Engineer: The target is a type II toxin-antitoxin mRNA interferase toxin of the RelE/StbE family, listed from Nephila pilipes, and the binder is an antibody Fv.

Target sequence: MVLALHFATKRVRQSLHDFPVRIQRKFEDSLSLLRIDPFAGKRLTGKLAGYWSMRVTHSCRILYTFDSETLCVHRMAYHKRAYQ

Starting heavy and light chains: VH: QVQLLESGGKLVKPGGSLRLSCAASGFTFILSPMIWIRQAPGKGLEWISYITPLGDFIIYADSLMGRFTISRDNAKNSLYLQMNSLRTEDTAVYYCARQHSGVDEDDDGDDYIEHWGQGTLVTVSS VL: DIVMTQSPLSLPVTPGEPASISCRSSQSLVDSDGDTVLEWYLQKPGQSPQLLIYLVSKRASGVPDRFSGSGSGTDFTLKISRVEAEDAGVYYCMQDLDEPRTFGGGTKVEIK

Structure prediction before any mutation:
Amino acid sequence: MVLALHFATKRVRQSLHDFPVRIQRKFEDSLSLLRIDPFAGKRLTGKLAGYWSMRVTHSCRILYTFDSETLCVHRMAYHKRAYQ
Amino acid sequence: QVQLLESGGKLVKPGGSLRLSCAASGFTFILSPMIWIRQAPGKGLEWISYITPLGDFIIYADSLMGRFTISRDNAKNSLYLQMNSLRTEDTAVYYCARQHSGVDEDDDGDDYIEHWGQGTLVTVSS
Amino acid sequence: DIVMTQSPLSLPVTPGEPASISCRSSQSLVDSDGDTVLEWYLQKPGQSPQLLIYLVSKRASGVPDRFSGSGSGTDFTLKISRVEAEDAGVYYCMQDLDEPRTFGGGTKVEIK
Repeated sequence: MVLALHFATKRVRQSLHDFPVRIQRKFEDSLSLLRIDPFAGKRLTGKLAGYWSMRVTHSCRILYTFDSETLCVHRMAYHKRAYQ
Repeated sequence: QVQLLESGGKLVKPGGSLRLSCAASGFTFILSPMIWIRQAPGKGLEWISYITPLGDFIIYADSLMGRFTISRDNAKNSLYLQMNSLRTEDTAVYYCARQHSGVDEDDDGDDYIEHWGQGTLVTVSS
Repeated sequence: DIVMTQSPLSLPVTPGEPASISCRSSQSLVDSDGDTVLEWYLQKPGQSPQLLIYLVSKRASGVPDRFSGSGSGTDFTLKISRVEAEDAGVYYCMQDLDEPRTFGGGTKVEIK
């Protein structure tokens, strides 16, 4: 089943447009993949336990959670900022 | 084995419309971004359009000036190109192509055009 | 659009000898991640194009190691160390830095 896509905040939804078009394309591809298979990313531990991360490029990440119906995007950012 | 089979190319008069189809098999279609690329007779390759796996993000070459629409039907493993207001300059072989997305699969992490169809010829002439 | 310029337009080669194809972009192909997004494709006579090289120098699966790519910024080279008859066709470079993606004009390699 394809998960519904939600963004944790309006700012998270808008942050995608802060990237160059090529990087936006890569985020969009990753979001499509995660909606199909949310286990494709990596489960996080420690302070971020319960969150998941997907590598979009070697420097860009998606921070997300999901349940049986919904994929929720919490951050789309360069690696250094994605977990902060 | 991966197959992409384009169809629908034919002779059309300028100003006409035409819909191309691409039937996909041998891979999980819904997981792949898809591309249309064309090649005018005796000429080089021209990228035309790109669509994400779920169809929610689409890019067109500016040269199309809004005349073409890419779409996909994941239930039918099919990619489409609706071409309107056709011009003689649109005469070309049209290729359907599968994009590899370098998303967290390998160290490389980059995109490329992994598989190409055989092409279908569109001729726009009076 | 980024303009991709290839030279030579035609390259006759004796089997067993090396071949070199040049590609120049109108602007740097280095993206915001530091990757250089330049690819090479081969279209053999009567066939659809196929990937040879991506990220300047990485060979696609099944591509023989006689093919190598190099370059940086705006200047790129595809080399074939020892040309074989099956290498005949038109070679295209392509940039994926910016949309629309654009191809070079092609270099036709002919086996003599």

Where does the antibody sit?

Analyst: Mainly along the target's helical stretch from V21 to I36, with basic R22, R25, K26 and R35, acidic E28 and D29, polar S32, and hydrophobic L33 and I36. The region from M54 to S59 lies alongside. Numbering is sequential along each chain, rather than by an antibody scheme. All structures and binding effects here are computed, not measured. Each trial is compared with the template, the best design so far.

Engineer: The first trial is heavy-chain L to M at position 31, in CDR-H1, where leucine rests against target L33 and I36. Is it predicted to strengthen or weaken binding?

Analyst: Neither; predicted binding stays about the same. Methionine touches the same residues, so one hydrophobic side chain seems to stand in for another. Heavy-chain S101 loses its hydrogen bond to target D29. The template keeps leucine.

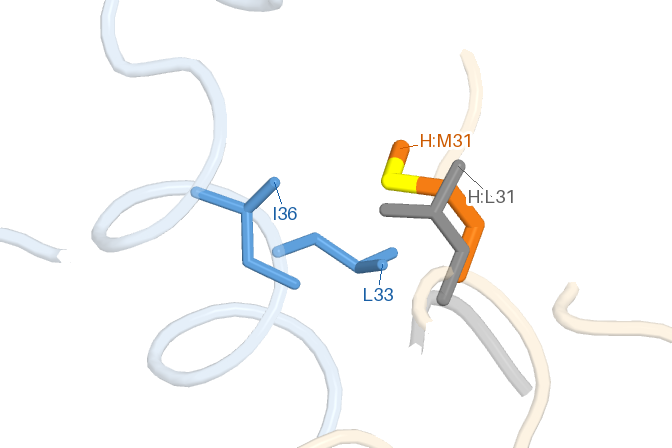
Heavy-chain L to M at position 31 with target L33 and I36; close-ups show the old side chain in gray, the new in orange and target residues in blue. The close-ups each come from a single predicted structure, whose polar contacts are dashed; only those that persist from model to model count as bonds in the text.

Engineer: Next is light-chain E to M at position 99, in CDR-L3. Glutamate touches target V21 and forms a salt bridge with R25. Is the variant predicted to be the better binder?

Analyst: Yes, predicted better, and it becomes the template. Methionine lies against V21 and R25. The salt bridge goes, as does heavy-chain S101's bond to target D29, but a flexible nonpolar chain probably suits valine and arginine's carbon stem better.

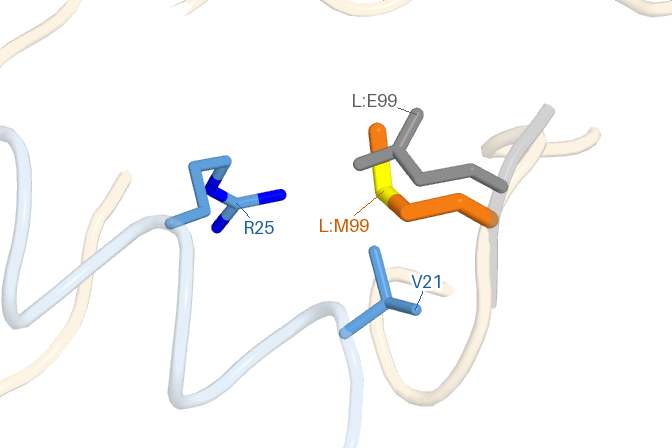
Light-chain E to M at position 99, with target V21 and R25.

Engineer: Heavy-chain T52, in CDR-H2, leans on target E28. If we substitute T to N at position 52, would binding suffer?

Analyst: No, predicted binding improves greatly, and this is the new template. Asparagine hydrogen-bonds to target S32, which its longer, amide-tipped side chain may reach more easily. Heavy-chain Y50 and Q99 also engage target D29, and heavy-chain D111 settles against R25, suggesting a better fit across the helix.

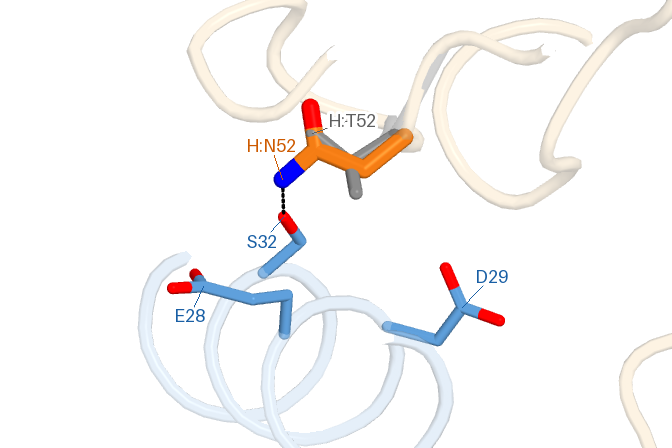
Heavy-chain T to N at position 52, with target E28, D29 and S32.

Engineer: Nearby, heavy-chain L54 nestles among target V2, S32, R35 and I36, with a backbone hydrogen bond to S32. Does L to F at position 54 make a better binder?

Analyst: No, a far worse one in the prediction, so leucine stays. Phenylalanine touches the same residues but loses the backbone bond. Heavy-chain N52 also lets go of target S32, D56 of R35, and Y50 of D29. The bulkier ring probably displaces the loop.

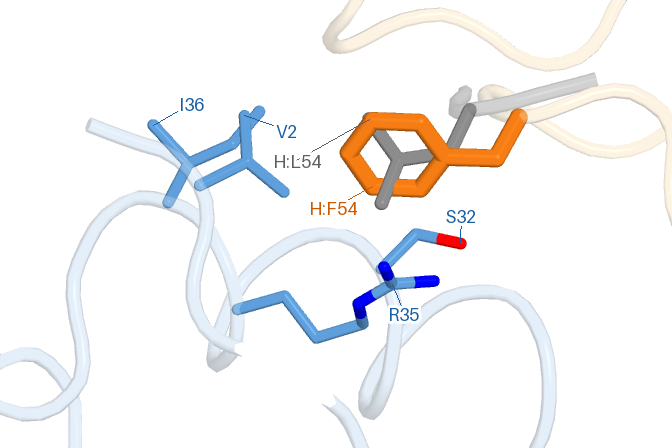
Heavy-chain L to F at position 54, with target V2, S32, R35 and I36.

Engineer: Heavy-chain D111, in CDR-H3, forms salt bridges with target R25 and K26 but sits near the like-charged D29. Would D to T at position 111 make the binder better?

Analyst: Probably not; it looks worse in the model, and aspartate stays. Threonine hydrogen-bonds to R25 and touches K26 but cannot pair with their charges. Those salt bridges seem to outweigh any repulsion from D29, and new ones elsewhere to target R22 do not compensate.

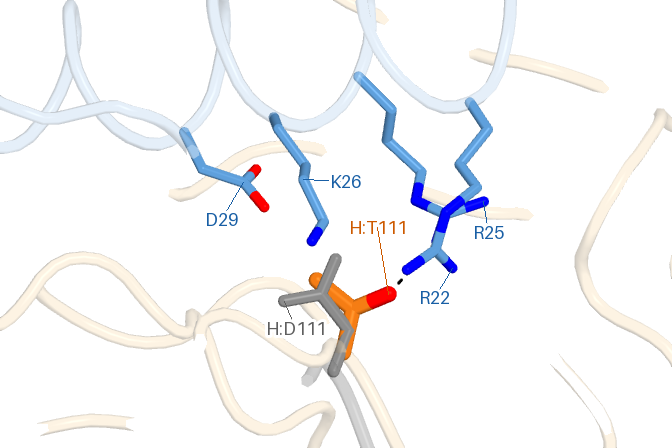
Heavy-chain D to T at position 111, with target R22, R25, K26 and D29.

Engineer: Light-chain D96, in CDR-L3, has a backbone hydrogen bond to target R22 and a salt bridge with R25. What verdict would you give D to W at position 96?

Analyst: Strongly unfavourable; predicted binding goes far down, and the template is unchanged. The model cannot place this variant reliably, so there are no contacts to interpret. Lost charge or added bulk could be responsible.

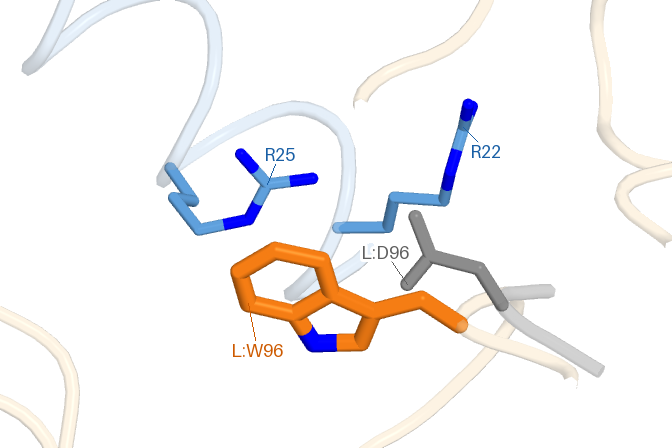
Light-chain D to W at position 96, with target R22 and R25.

Engineer: Then take light-chain D to A at position 96, replacing that same partner of R22 and R25 with something small. Is it predicted to strengthen or weaken binding?

Analyst: Predicted to weaken it greatly, again with no trustworthy arrangement of the complex. Bulk cannot explain alanine's result, so the missing carboxylate is the likelier common cause. Aspartate remains.

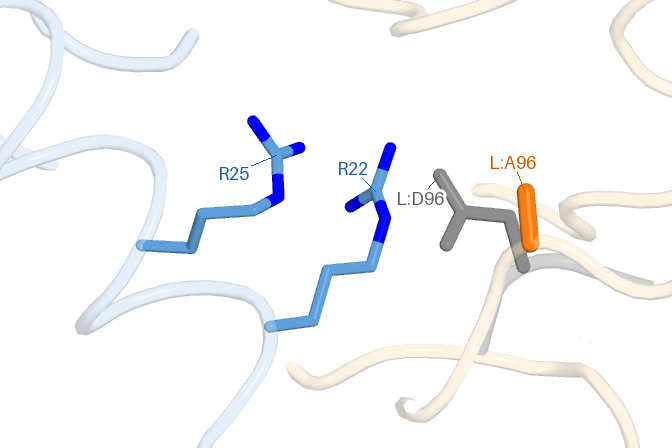
Light-chain D to A at position 96, with target R22 and R25.

Engineer: Back to heavy-chain N52 and its hydrogen bond to target S32. Is N to D at position 52 predicted to give the better binder?

Analyst: No, predicted far worse, and we keep asparagine. The binding pose is uncertain, so any explanation is tentative. Aspartate has nearly the same shape, but it lacks the amide's hydrogen-bond donor and brings negative charge near target E28 and D29.

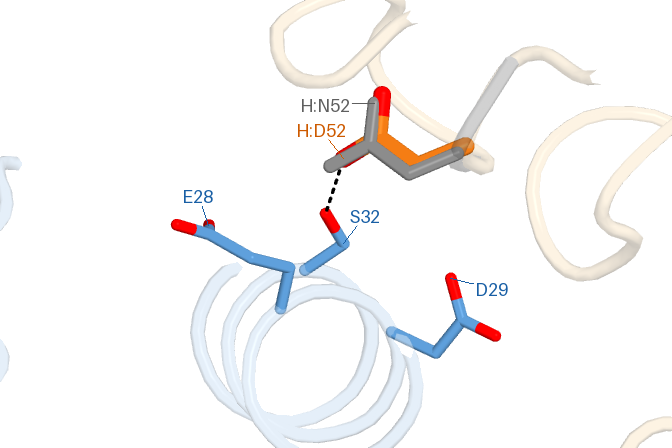
Heavy-chain N to D at position 52, with target E28, D29 and S32.

Engineer: Heavy-chain L31 still rests against target L33 and I36. With L to R at position 31, would binding suffer?

Analyst: No, it is predicted to improve, and arginine joins the template. It touches L33, but the contacts alone do not explain the gain. Since methionine made no difference, the positive charge may help, perhaps through attraction to nearby target D37.

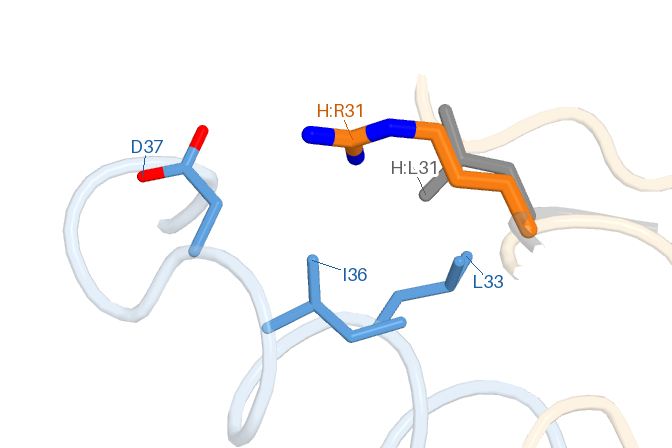
Heavy-chain L to R at position 31, with target L33, I36 and D37.

Engineer: Heavy-chain D108, in CDR-H3, has no lasting contact with the target. Does D to E at position 108 make a better binder?

Analyst: No, a worse one by prediction, so aspartate stays. Glutamate only grazes target R55, while heavy-chain F57 loses touch with Q24. These small changes leave the decline unexplained.

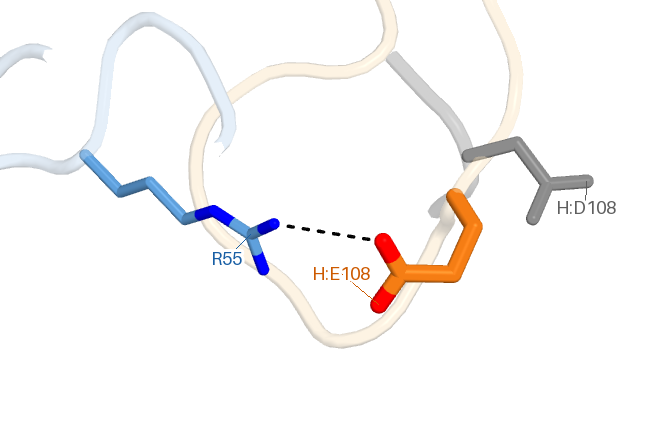
Heavy-chain D to E at position 108, with target R55.

Engineer: Its neighbour, heavy-chain D107, just brushes target R55. Would D to E at position 107 make the binder better?

Analyst: Probably not; predicted binding looks unchanged, and the template stands. Glutamate skims R55 and H58. Heavy-chain D110 gains salt bridges with target R22 and K26, while heavy-chain Y50 and Q99 release D29 and G109 releases K26. The changes may simply cancel.

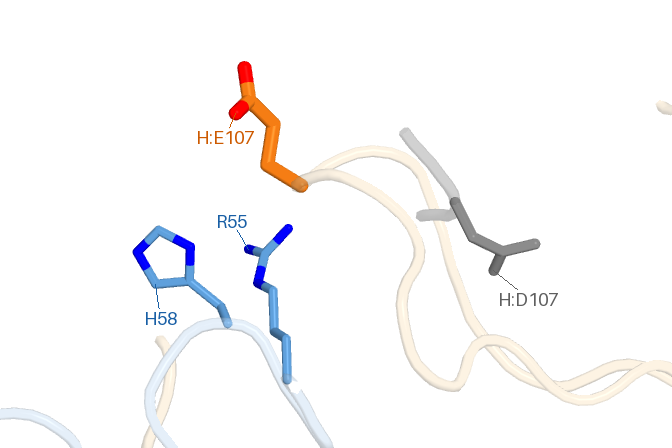
Heavy-chain D to E at position 107, with target R55 and H58 and the old binder laid onto the new pose.

Engineer: Heavy-chain S101, also in CDR-H3, now makes only slight contact with target L33. What is your verdict on S to L at position 101?

Analyst: Favourable; predicted binding goes up, and leucine is carried forward. It fits against target D29 and L33, probably covering hydrophobic surface that serine is too short to reach.

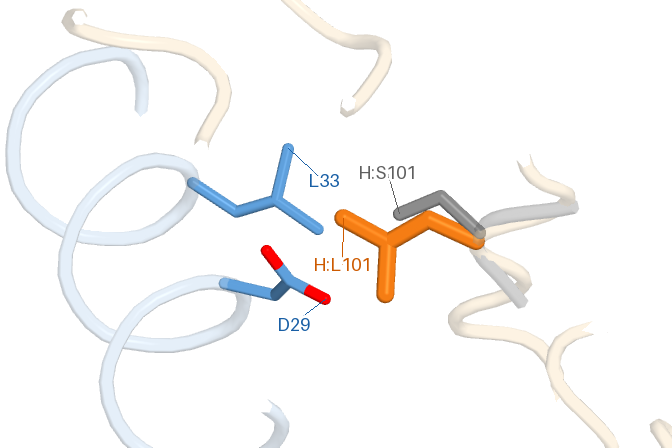
Heavy-chain S to L at position 101, with target D29 and L33.

Engineer: Light-chain D96 still holds target R22 through the backbone and R25 by charge. Is D to Y at position 96 predicted to strengthen or weaken binding?

Analyst: Predicted to weaken it greatly, so aspartate stays. Tyrosine keeps the backbone bond but loses the salt bridge. Heavy-chain P33 and Y50 lose contacts along the helix, and new salt bridges from heavy-chain R31 to target D37 and E105 to R61 do not rescue it. Together with tryptophan and alanine, this points to a need for negative charge here.

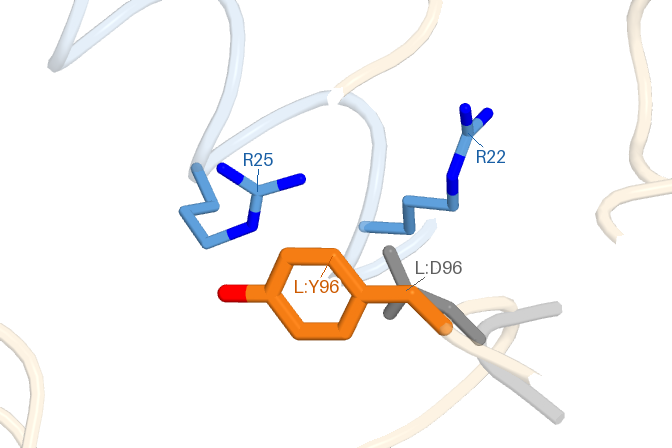
Light-chain D to Y at position 96, with target R22 and R25.

Engineer: Light-chain D33, in CDR-L1, lies against target H58 and hydrogen-bonds to S59. Is D to N at position 33 predicted to give the better binder?

Analyst: No, predicted comparable, and the template keeps aspartate. Asparagine still touches H58 and hydrogen-bonds with T57, H58 and S59. This spot appears to depend on hydrogen bonding more than charge.

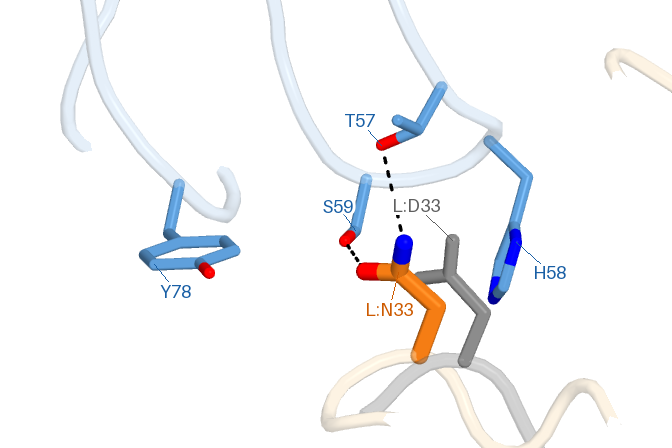
Light-chain D to N at position 33, with target T57, H58, S59 and Y78.

Engineer: Heavy-chain L101 spans target D29 and L33. With L to V at position 101, would binding suffer?

Analyst: Yes, it is predicted to suffer, so leucine remains. Valine touches D29 but no longer L33, and heavy-chain Y50 and D111 lose some packing against the helix. As with serine, the side chain seems too short.

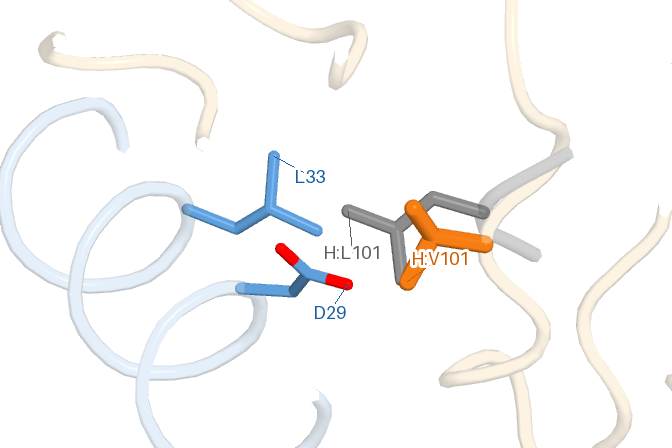
Heavy-chain L to V at position 101, with target D29 and L33.

Engineer: Heavy-chain Y50, in CDR-H2, lies against target R25 and D29 and hydrogen-bonds to D29. Does Y to P at position 50 make a better binder?

Analyst: No, a far worse one in the model, and tyrosine stays. Proline hardly reaches R25 and leaves D29, while heavy-chain F57 and D111 also lose packing. The missing ring and hydroxyl probably matter, and proline may distort the backbone too.

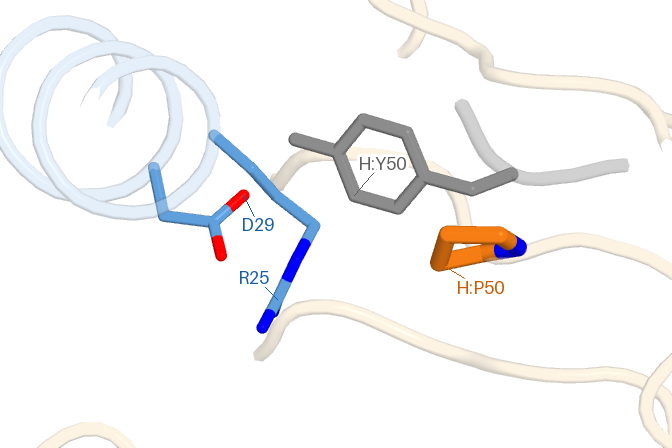
Heavy-chain Y to P at position 50, with target R25 and D29.

Engineer: Which design comes out best overall?

Analyst: The template with light-chain E to M at position 99 and heavy-chain T to N at position 52, L to R at position 31 and S to L at position 101. It is predicted to bind far better than the start, with a confidently modelled interface.

Final sequences: VH: QVQLLESGGKLVKPGGSLRLSCAASGFTFIRSPMIWIRQAPGKGLEWISYINPLGDFIIYADSLMGRFTISRDNAKNSLYLQMNSLRTEDTAVYYCARQHLGVDEDDDGDDYIEHWGQGTLVTVSS VL: DIVMTQSPLSLPVTPGEPASISCRSSQSLVDSDGDTVLEWYLQKPGQSPQLLIYLVSKRASGVPDRFSGSGSGTDFTLKISRVEAEDAGVYYCMQDLDMPRTFGGGTKVEIK

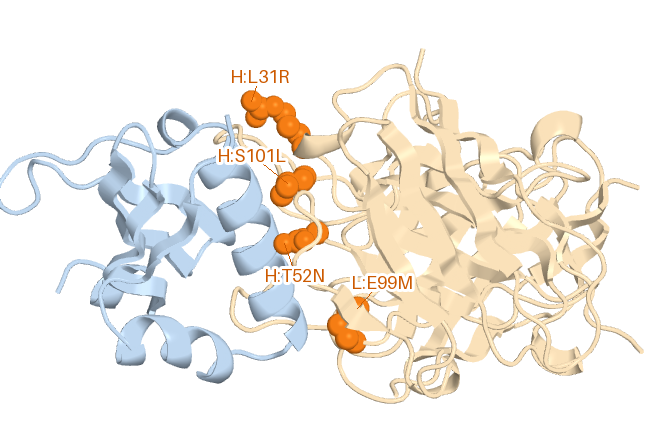
The whole final complex, with the target in pale blue, the binder in pale orange and side chains that differ from the start as orange spheres.

Engineer: So what does this target want from a binder?

Analyst: The predictions favor acids facing its basic patch: light-chain D96 at target R25, and heavy-chain D111 at R25 and K26. Around target D29 and S32 they favor neutral hydrogen-bonding groups, heavy-chain Y50 and especially N52. They favor well-sized nonpolar side chains too: light-chain M99 against target V21, heavy-chain L54 beside I36, and heavy-chain L101 reaching L33. Arginine is preferred at heavy-chain 31, for less certain reasons, while light-chain 33 accepts aspartate or asparagine.

They argue against neutralizing light-chain 96 or heavy-chain 111. On the heavy chain, they also disfavor an acid at 52, a bulky ring at 54, proline at 50 and a short side chain at 101, and lengthening the acids at 107 or 108 brings no predicted gain.